User: The target is a YhbY family RNA-binding protein from Methanomicrobiales: MNNDIFRDSIQDLRPTVWIGKQGCTDTIVEEIVQQLEKKKVIKVKCLRNTDVDPEDLARKAGAELAGVRGRTMILVKKRKN

The starting antibody Fv, numbered sequentially along each chain, is: VH: EVQLVQSGAEVKKPGASVKVSCEASGYTFLDRAINWVRQATGQGPEWMGWMDTFYGLFGYAQKFQGRVTLTGDTSISTAYMELSSLRSEDTAVYYCARSLNRVRPGSGIYFDLWGRGTLVTVSS VL: DIVMTQSPSILSASVGDRVTITCRASQTVSNYLAWYQQKPAEAPKLLIYKASSLQSGVPSRFSGSGSGTEFTLTISSLQPDDFGIYYCQQSYGGGINFGQGTKVEIK

A model of the two together, with the target as the first chain:
């Protein structure tokens, strides 16, 4: 299902957004948008017992989904070109 | 002309390192990941790893973990592959290859543009 | 790693023949499969991606089919230019793996 070829770069990134039991709230989406205004790549971690659709989160945040591994995902800033 | 231009052939001793370059031209280097694939004589290709230089994302095949390093220099549209602790078994043609699409979950990875290859010979 | 096994290892055929090459994966690769042609002293050339999509500039006599663990490359009417070695390649999981190759010889 997922090609796990991102593992080396993903393992070195620290999560900067955590999603808890409340799920993918507007506040979480806004935080992701703000971080991606300043960074090209962020790691988002889902806490235990959360069910987040990575593709949907990326879409809501105006980001691209670059990788998923277990309970973590990598979101990247969309390129304008 | 869209192409990947690789550095020339190398002869190395066991235990040395080699660094092969791959310069992109005719397309925007940062739009696509560069993969590295080697092929020993009479054998099928063997994927070594990939790098997206724009995002700084990369991954290595398990077999080469710890010996391979992929880097990119955006100012000259060039990707590099460095393989350390060389052995005779590393004698092969080393190719750089462009991903058809940007690498992402739910998409396959296919190589639509290849360099001509760089022969690396490791002998005593 | 997913083992990709091609058959036959060597295929001899006449110009105009319909030929098929089979690629089997040790576990499912969904449709994340490519076919390449490699001529002597050249890099591989992409023919088919996503199991059945024809790459731009590739003659329509080439076609791909299959999903999961078994895939087929078909050349509907073999031409002299089609000699060489053909490889399948998966990119679904466990990294990226190629088959061992099928050499197509034209009689």
């Amino acid at each position: 299902m997922n090609n796990d070829i991102f593992r080396d770069s993903i393992q070195d990134l620290r999560p900067t957004v955590w999603i808890g039991k409340q799920g993918c709230t507007d506040t979480i989406v806004e935080e992701i948008v703000q971080q991606l205004e300043k960074k090209k790549v962020i790691k988002v971690k889902c806490l235990r017992n959360t069910d987040v659709d990575p593709e949907d989160l990326a879409r809501k945040a105006g980001a691209e989904l670059a990788g998923v591994r277990g309970r973590t995902m990598i979101l990247v800033k969309k390129r304008k070109n | 002309e869209v192409q990947l231009v690789q550095s020339g052939a190398e002869v190395k001793k066991p235990g040395a390192s080699v660094k092969v370059s791959c310069e992109a031209s005719g397309y925007t280097f940062l739009d696509r990941a560069i993969n590295w694939v080697r092929q020993a004589t009479g054998q099928g290709p063997e994927w070594m790893g990939w790098m997206d230089t724009f995002y700084g994302l990369f991954g290595y095949a398990q077999k080469f973990q710890g010996r391979v390093t992929l880097t990119g220099d955006t100012s000259i549209s060039t990707a590099y592959m460095e393989l350390s602790s060389l052995r005779s078994e590393d004698t092969a043609v080393y190719y750089c290859a462009r991903s058809l699409n940007r690498v992402r979950p739910g998409s396959g990875i296919y190589f639509d543009l290849w360099g001509r290859g760089t022969l690396v010979t490791v002998s005593s | 790693d997913i083992v990709m096994t091609q058959s036959p290892s060597i295929l001899s055929a006449s110009v105009g023949d319909r030929v098929t090459i089979t690629c089997r994966a040790s576990q499912t690769v969904s449709n994340y499969l490519a076919w390449y042609q490699q001529k002597p002293a050249e890099a591989p050339k992409l023919l088919i991606y996503k199991a059945s999509s024809l790459q731009s500039g590739v003659p329509s006599r080439f076609s791909g089919s299959g999903s999961g663990t078994e895939f087929t490359l078909t050349i509907s009417s073999l031409q002299p230019d089609d000699f060489g070695i053909y490889y399948c390649q998966q990119s679904y999981g466990g990294g990226i793996n190629f088959g061992q190759g099928t050499k197509v010889e034209i009689k």

Reply: All structures and binding changes here come from a model's prediction of each interface, not from measurement.

User: What happens with heavy-chain aspartate in place of Leu30, tyrosine in place of Phe54 and tryptophan in place of Arg104?

Reply: Leu30's backbone hydrogen-bonds to target Arg79, Phe54 lies against target Lys40 and Arg79, and Arg104 forms a salt bridge with target Glu64. This mutant is predicted to strengthen binding and becomes the current lead. Positions 30 and 54 keep their contacts, while Trp104 trades the salt bridge for packing against target Phe6, Glu64, Ala66 and Val76. Covering that largely nonpolar patch plausibly helps, though no mutation is tested alone.

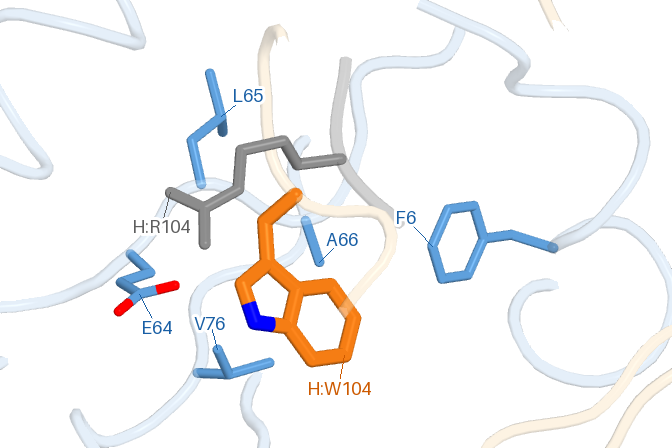
Heavy-chain tryptophan (orange) in place of Arg104 (gray), with target Phe6, Glu64, Ala66 and Val76 (blue). These views use one predicted model apiece and draw its polar contacts as dashes; the text follows the consensus of the predictions, so the two can differ.

User: And heavy-chain glutamate in place of Tyr54, isoleucine in place of Tyr55 and threonine in place of Leu57?

Reply: The tyrosines together cover target Lys40, Val41, Val76 and Arg79, and Leu57 meets target Phe6. Binding is predicted to weaken sharply. No reliable pose emerges, so lost hydrophobic packing is only a possible cause.

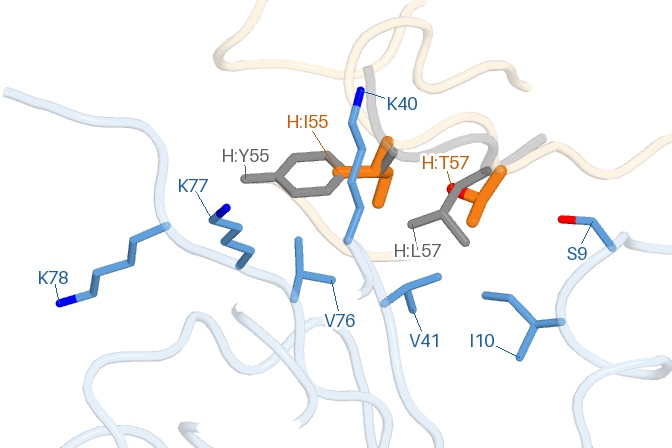
Heavy-chain Ile55 and Thr57 mutations, with target Lys40, Val41 and Val76.

User: What about glutamine in place of heavy-chain Tyr54, with light-chain lysine in place of Ser91 and methionine in place of Gly94?

Reply: Tyr54 rests against target Lys40 and Arg79; the Ser91 and Gly94 backbones hydrogen-bond to target Asn2 and Asp4. The mutant comes out far behind in the prediction. Its placement is uncertain, but longer side chains may crowd the light-chain loop.

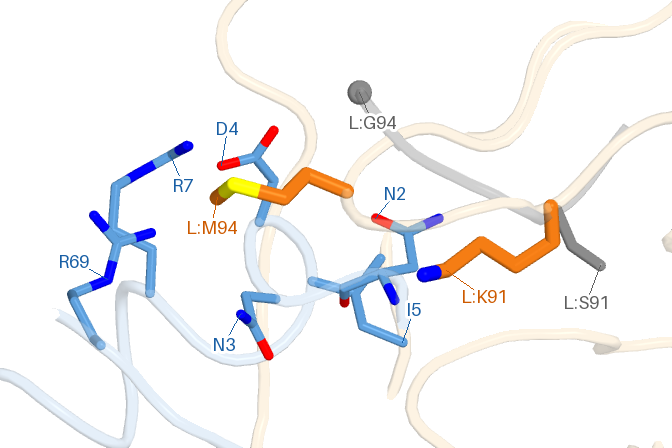
Light-chain Lys91 and Met94 mutations overlaid on the lead's pose, with target Asn2 and Asp4.

User: Suppose we put heavy-chain leucine in place of Asp30 and isoleucine in place of both heavy-chain Phe58 and light-chain Ser91?

Reply: Asp30 and Ser91 make backbone hydrogen bonds to target Arg79 and Asn2, and Phe58 covers target Asp8 and Ser9. This is expected to reduce affinity greatly. There is no dependable structure to explain why.

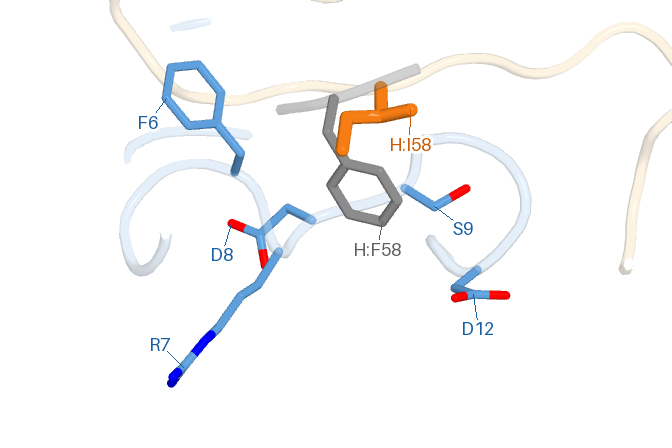
Heavy-chain isoleucine in place of Phe58, with target Asp8, Ser9 and Asp12.

User: How about heavy-chain valine in place of Phe58 and histidine in place of Arg102, with phenylalanine in place of light-chain Tyr92?

Reply: Phe58 contacts target Asp8 and Ser9, Arg102 sits near the like-charged target Arg79, and Tyr92 shares a backbone hydrogen bond with target Asn2. The mutant is predicted to bind much worse. Val58 keeps its backbone bond to Ser9 but loses the packing, His102 finds no lasting partner, and Phe92 only grazes Asn2. Those losses apparently outweigh any relief of repulsion.

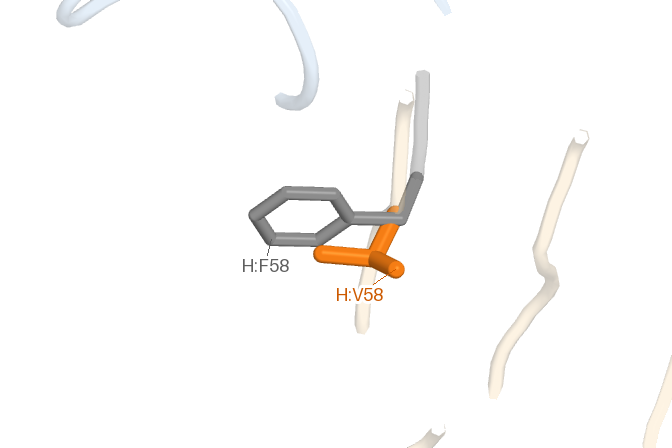
Heavy-chain valine in place of Phe58, with the lead overlaid on the mutant's pose.

User: And heavy-chain tryptophan in place of Tyr54, valine in place of Trp104 and tyrosine in place of Pro105?

Reply: On the target, Tyr54 meets Lys40 and Arg79, Trp104 covers the Phe6 patch, and Pro105 touches Leu65. These mutations are predicted to diminish binding. In a shifted pose, Trp54 keeps its partners and Tyr105 reaches target Ile10 and Arg69, but Val104 merely brushes target Ala66. Valine is probably too small for the patch.

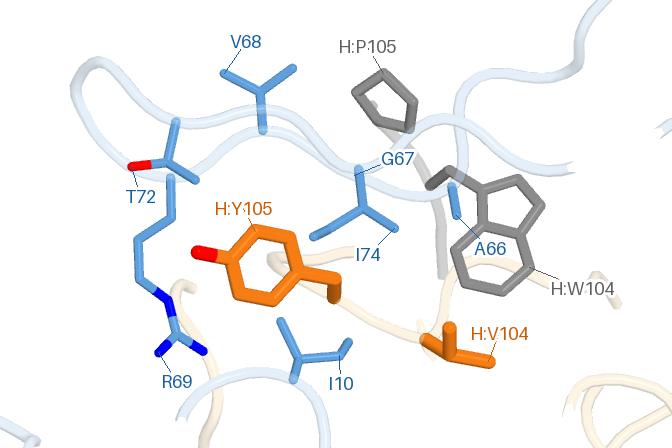
Heavy-chain Val104 and Tyr105 mutations, with target Ile10, Ala66 and Arg69 and the lead overlaid.

User: What of heavy-chain valine in place of Leu57 and alanine in place of Val103, plus glutamate in place of light-chain Ser91?

Reply: Leu57 and Val103 both touch target Phe6, Val103 also meets target Ile5, and Ser91 bonds to target Asn2. Much weaker binding is predicted. The pose is unresolved, though smaller side chains could leave that hydrophobic pair poorly covered.

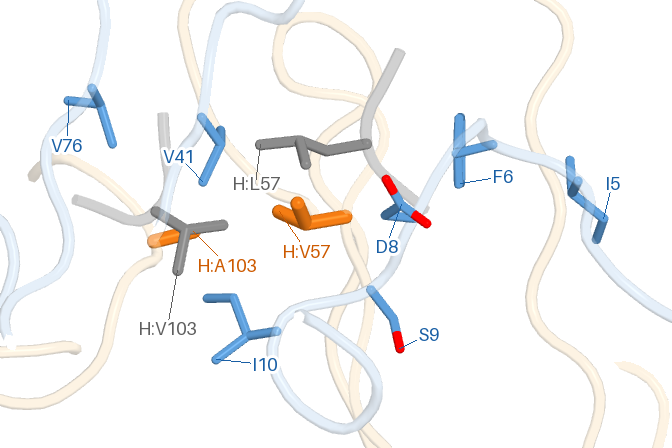
Heavy-chain Val57 and Ala103 mutations, with target Ile5 and Phe6.

User: Consider heavy-chain tryptophan in place of Asp30, alanine in place of Gly56 and aspartate in place of Leu57.

Reply: On the target, Asp30 bonds to Arg79, Gly56 skims Ser9, and Leu57 leans on Phe6. The mutant falls far behind in the prediction, without a trustworthy pose. A charge in Leu57's nonpolar surroundings may be costly.

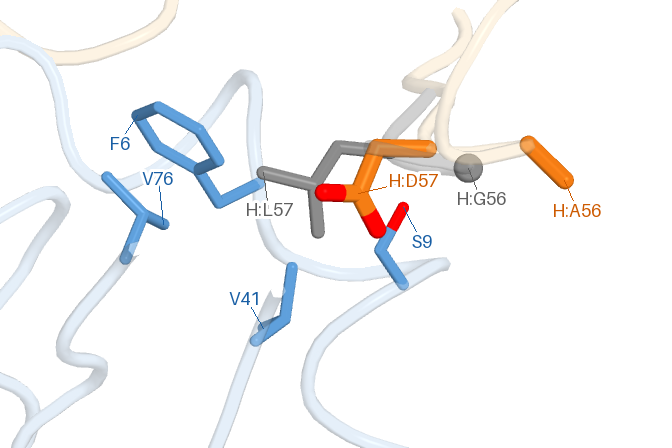
Heavy-chain Ala56 and Asp57 mutations overlaid on the lead's pose, with target Phe6 and Ser9.

User: What about methionine in place of heavy-chain Tyr55, with light-chain serine in place of Tyr92 and alanine in place of Gly93?

Reply: Tyr55 packs against target Lys40, Val41 and Val76 and hydrogen-bonds to target Lys77's backbone. Tyr92 bonds to target Asn2, which Gly93 grazes. The mutant is predicted to bind worse. It docks differently, with Met55 keeping only Val76 and neither light-chain position holding a contact. Methionine probably cannot replace tyrosine's combination of ring and hydroxyl.

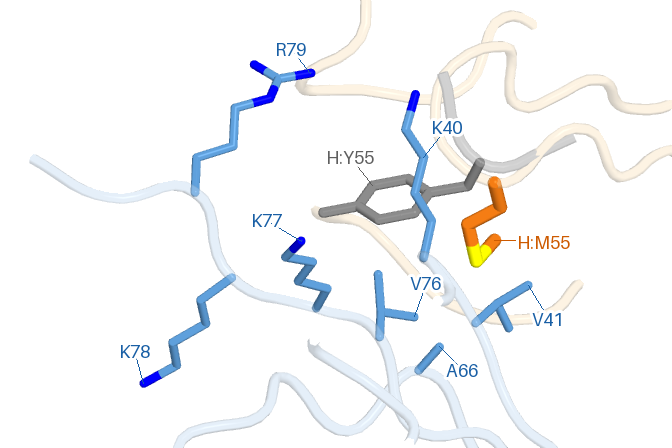
Heavy-chain methionine in place of Tyr55, with target Lys40, Val76 and Lys77.

User: And heavy-chain asparagine in place of Gly56, lysine in place of Phe58 and asparagine in place of Trp104?

Reply: Gly56 skims target Ser9, Phe58 covers target Asp8 and Ser9, and Trp104 spans the target's Phe6 patch. Reduced affinity is expected. The pose shifts: Asn56 makes no stable contact, Lys58 has only backbone bonds to Ser9, and Asn104 scarcely reaches the patch. Losing both rings' packing is a likely cause.

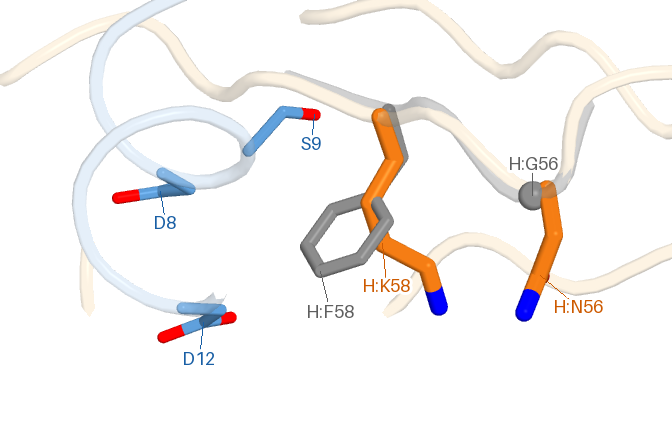
Heavy-chain Asn56 and Lys58 mutations, with target Asp8, Ser9 and Asp12.

User: How about heavy-chain glutamate in place of Tyr54 and leucine in place of Val103, with asparagine in place of light-chain Gly93?

Reply: On the target, Tyr54 meets Lys40 and Arg79, Val103 meets Ile5 and Phe6, and Gly93 brushes Asn2. This is predicted to diminish binding severely. No clear pose results, but complementary charge at position 54 may be no substitute for a ring.

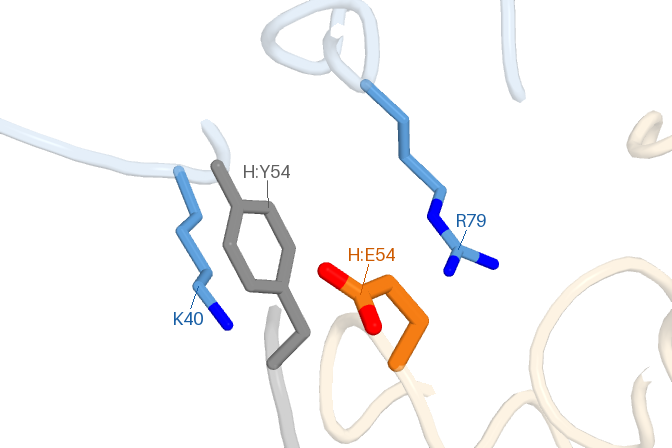
Heavy-chain glutamate in place of Tyr54, with target Lys40 and Arg79.

User: Take heavy-chain glycine in place of Tyr54 and threonine in place of Gly59, with isoleucine in place of light-chain Tyr92.

Reply: Tyr54 covers target Lys40 and Arg79, Gly59 lightly touches target Ile5 and Asp8, and Tyr92 bonds to target Asn2. The prediction puts this mutant far behind. Its geometry is uncertain, though glycine leaves no side chain to supply Tyr54's packing.

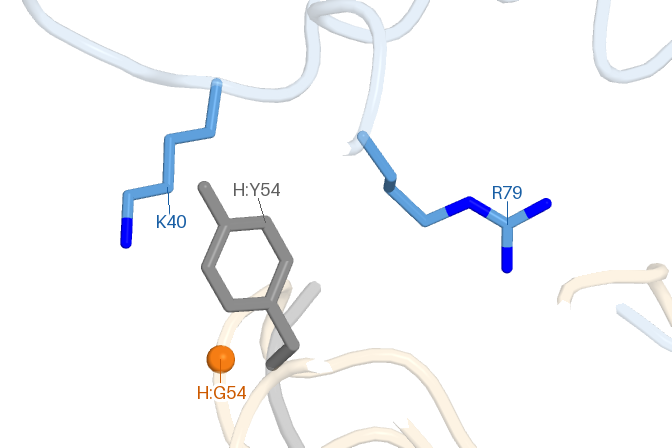
Heavy-chain glycine in place of Tyr54, with target Lys40 and Arg79.

User: What of isoleucine in place of heavy-chain Leu57, with light-chain histidine in place of Tyr32 and alanine in place of Gly95?

Reply: Leu57 touches target Phe6, Tyr32 has no consistent partner, and Gly95's backbone bonds to target Asn2. These modest changes are expected to reduce affinity steeply. Without a reliable pose, the cause stays open.

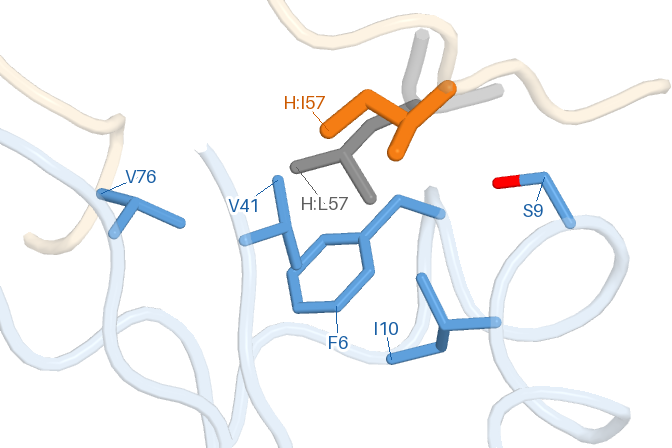
Heavy-chain isoleucine in place of Leu57, with target Phe6 and Val41.

User: And heavy-chain glutamate in place of Asp30 and threonine in place of Phe58, with arginine in place of light-chain Gly94?

Reply: The Asp30 and Gly94 backbones bond to target Arg79 and Asp4, while Phe58 covers target Asp8 and Ser9. Binding is predicted to weaken. In a shifted pose, Arg94 gains a salt bridge to Asp8, but Glu30 disengages and Thr58 hardly reaches Ser9. The new charge pair seemingly cannot offset the losses.

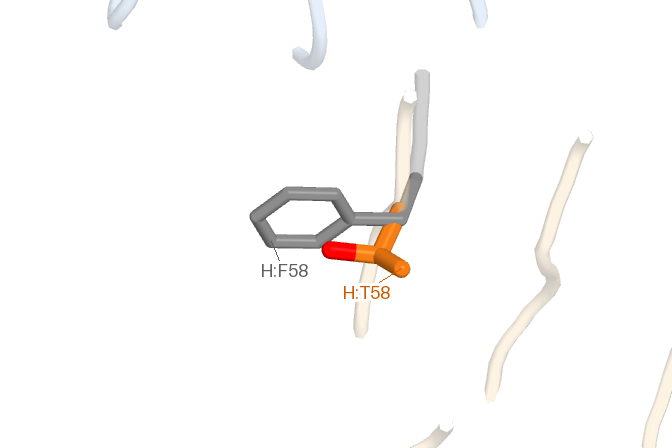
Heavy-chain threonine in place of Phe58, with the lead overlaid on the mutant's pose.

User: What about heavy-chain lysine in place of Pro105 and phenylalanine in place of Ile109, with tryptophan in place of light-chain Tyr32?

Reply: Pro105 touches target Leu65, Ile109 touches target Ile5, and Tyr32 lacks a steady partner. This mutant is predicted to boost binding and becomes the current lead. Lys105 forms a salt bridge with target Glu64, Phe109 stays against Ile5, and Trp32 reaches target Met1, although light-chain Tyr92 loses its bond to target Asn2. The added charge pair and packing may both contribute.

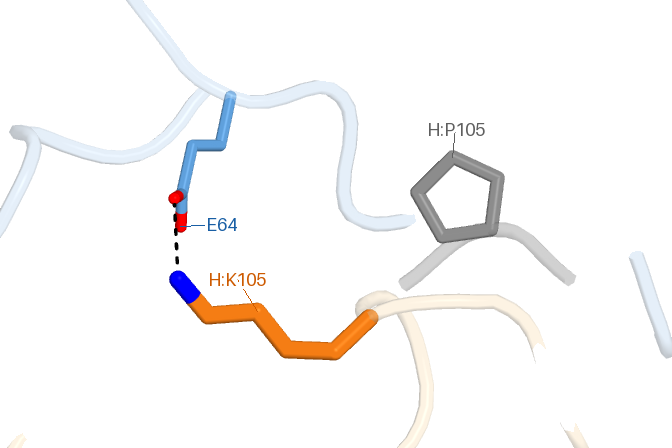
Heavy-chain lysine in place of Pro105, with target Glu64 and the parent design overlaid.

User: How about isoleucine in place of heavy-chain Tyr54, with light-chain serine in place of Tyr92 and lysine in place of Gly94?

Reply: On the target, Tyr54 contacts Lys40 and Arg79, Tyr92 grazes Met1 and Asn2, and Gly94 bonds to Asp4. The mutant is predicted to bind far worse than the current lead. The pose moves, with Ile54 keeping only Arg79, Ser92 brushing Asp4 and Lys94 meeting target Asp8. Heavy-chain Asp30 and Asp31 lose bonds to Arg79, suggesting the ring helps seat this region.

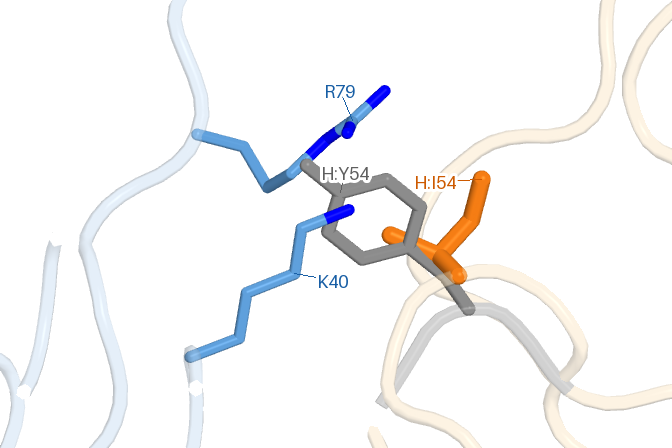
Heavy-chain isoleucine in place of Tyr54, with target Lys40 and Arg79.

User: And threonine in place of heavy-chain Asp30, with asparagine in place of both light-chain Ser30 and Gly93?

Reply: Asp30 now has a salt bridge as well as a backbone bond to target Arg79. Ser30 has no stable contact, and Gly93 skims target Asn2 and Asp4. Greatly reduced affinity is expected. Thr30 keeps only the backbone bond, and the pose shifts, separating heavy-chain Trp50 from target Ile5 and Phe6. Both losses probably matter.

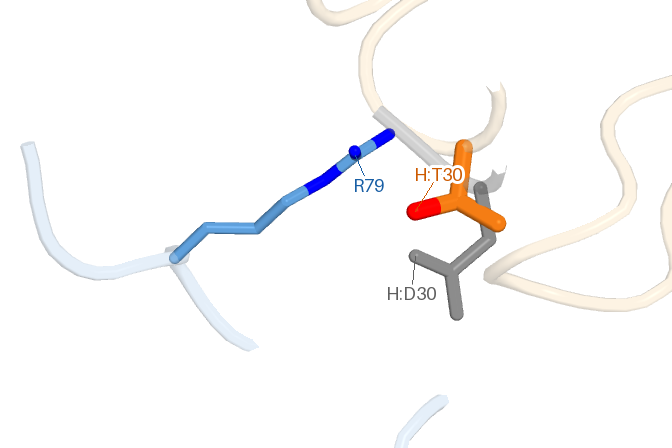
Heavy-chain threonine in place of Asp30, with target Arg79.

User: Which design is best overall, and what does this target want?

Reply: The current lead is predicted to bind far better than the start, with moderate confidence in its interface. It carries heavy-chain Asp30, Tyr54, Trp104, Lys105 and Phe109, plus light-chain Trp32: VH: EVQLVQSGAEVKKPGASVKVSCEASGYTFDDRAINWVRQATGQGPEWMGWMDTYYGLFGYAQKFQGRVTLTGDTSISTAYMELSSLRSEDTAVYYCARSLNRVWKGSGFYFDLWGRGTLVTVSS VL: DIVMTQSPSILSASVGDRVTITCRASQTVSNWLAWYQQKPAEAPKLLIYKASSLQSGVPSRFSGSGSGTEFTLTISSLQPDDFGIYYCQQSYGGGINFGQGTKVEIK

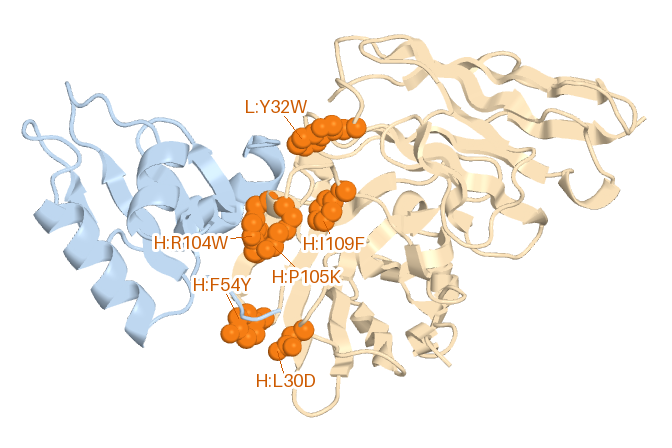
The whole complex, target pale blue and binder pale orange, with mutated side chains as orange spheres.

Because the mutations come in groups, preferences at single positions are inferences. The predictions favor hydrophobic cover for target Ile5 and Phe6 from heavy-chain Trp47, Trp50, Val103 and Phe109, with Trp104 extending to target Ala66 and Val76. They favor aromatic rings at heavy-chain 54, 55 and 58 and light-chain 32, and leucine at heavy-chain 57, now against target Val41 and Ile74. Complementary charges accompany that packing: heavy-chain Asp30 and Asp31 for target Arg79, and heavy-chain Lys105 for target Glu64.

They disfavor trading those rings for smaller or charged side chains, replacing heavy-chain Leu57 even conservatively, and altering light-chain 91 to 95, whose backbone holds target Asn2 and Asp4.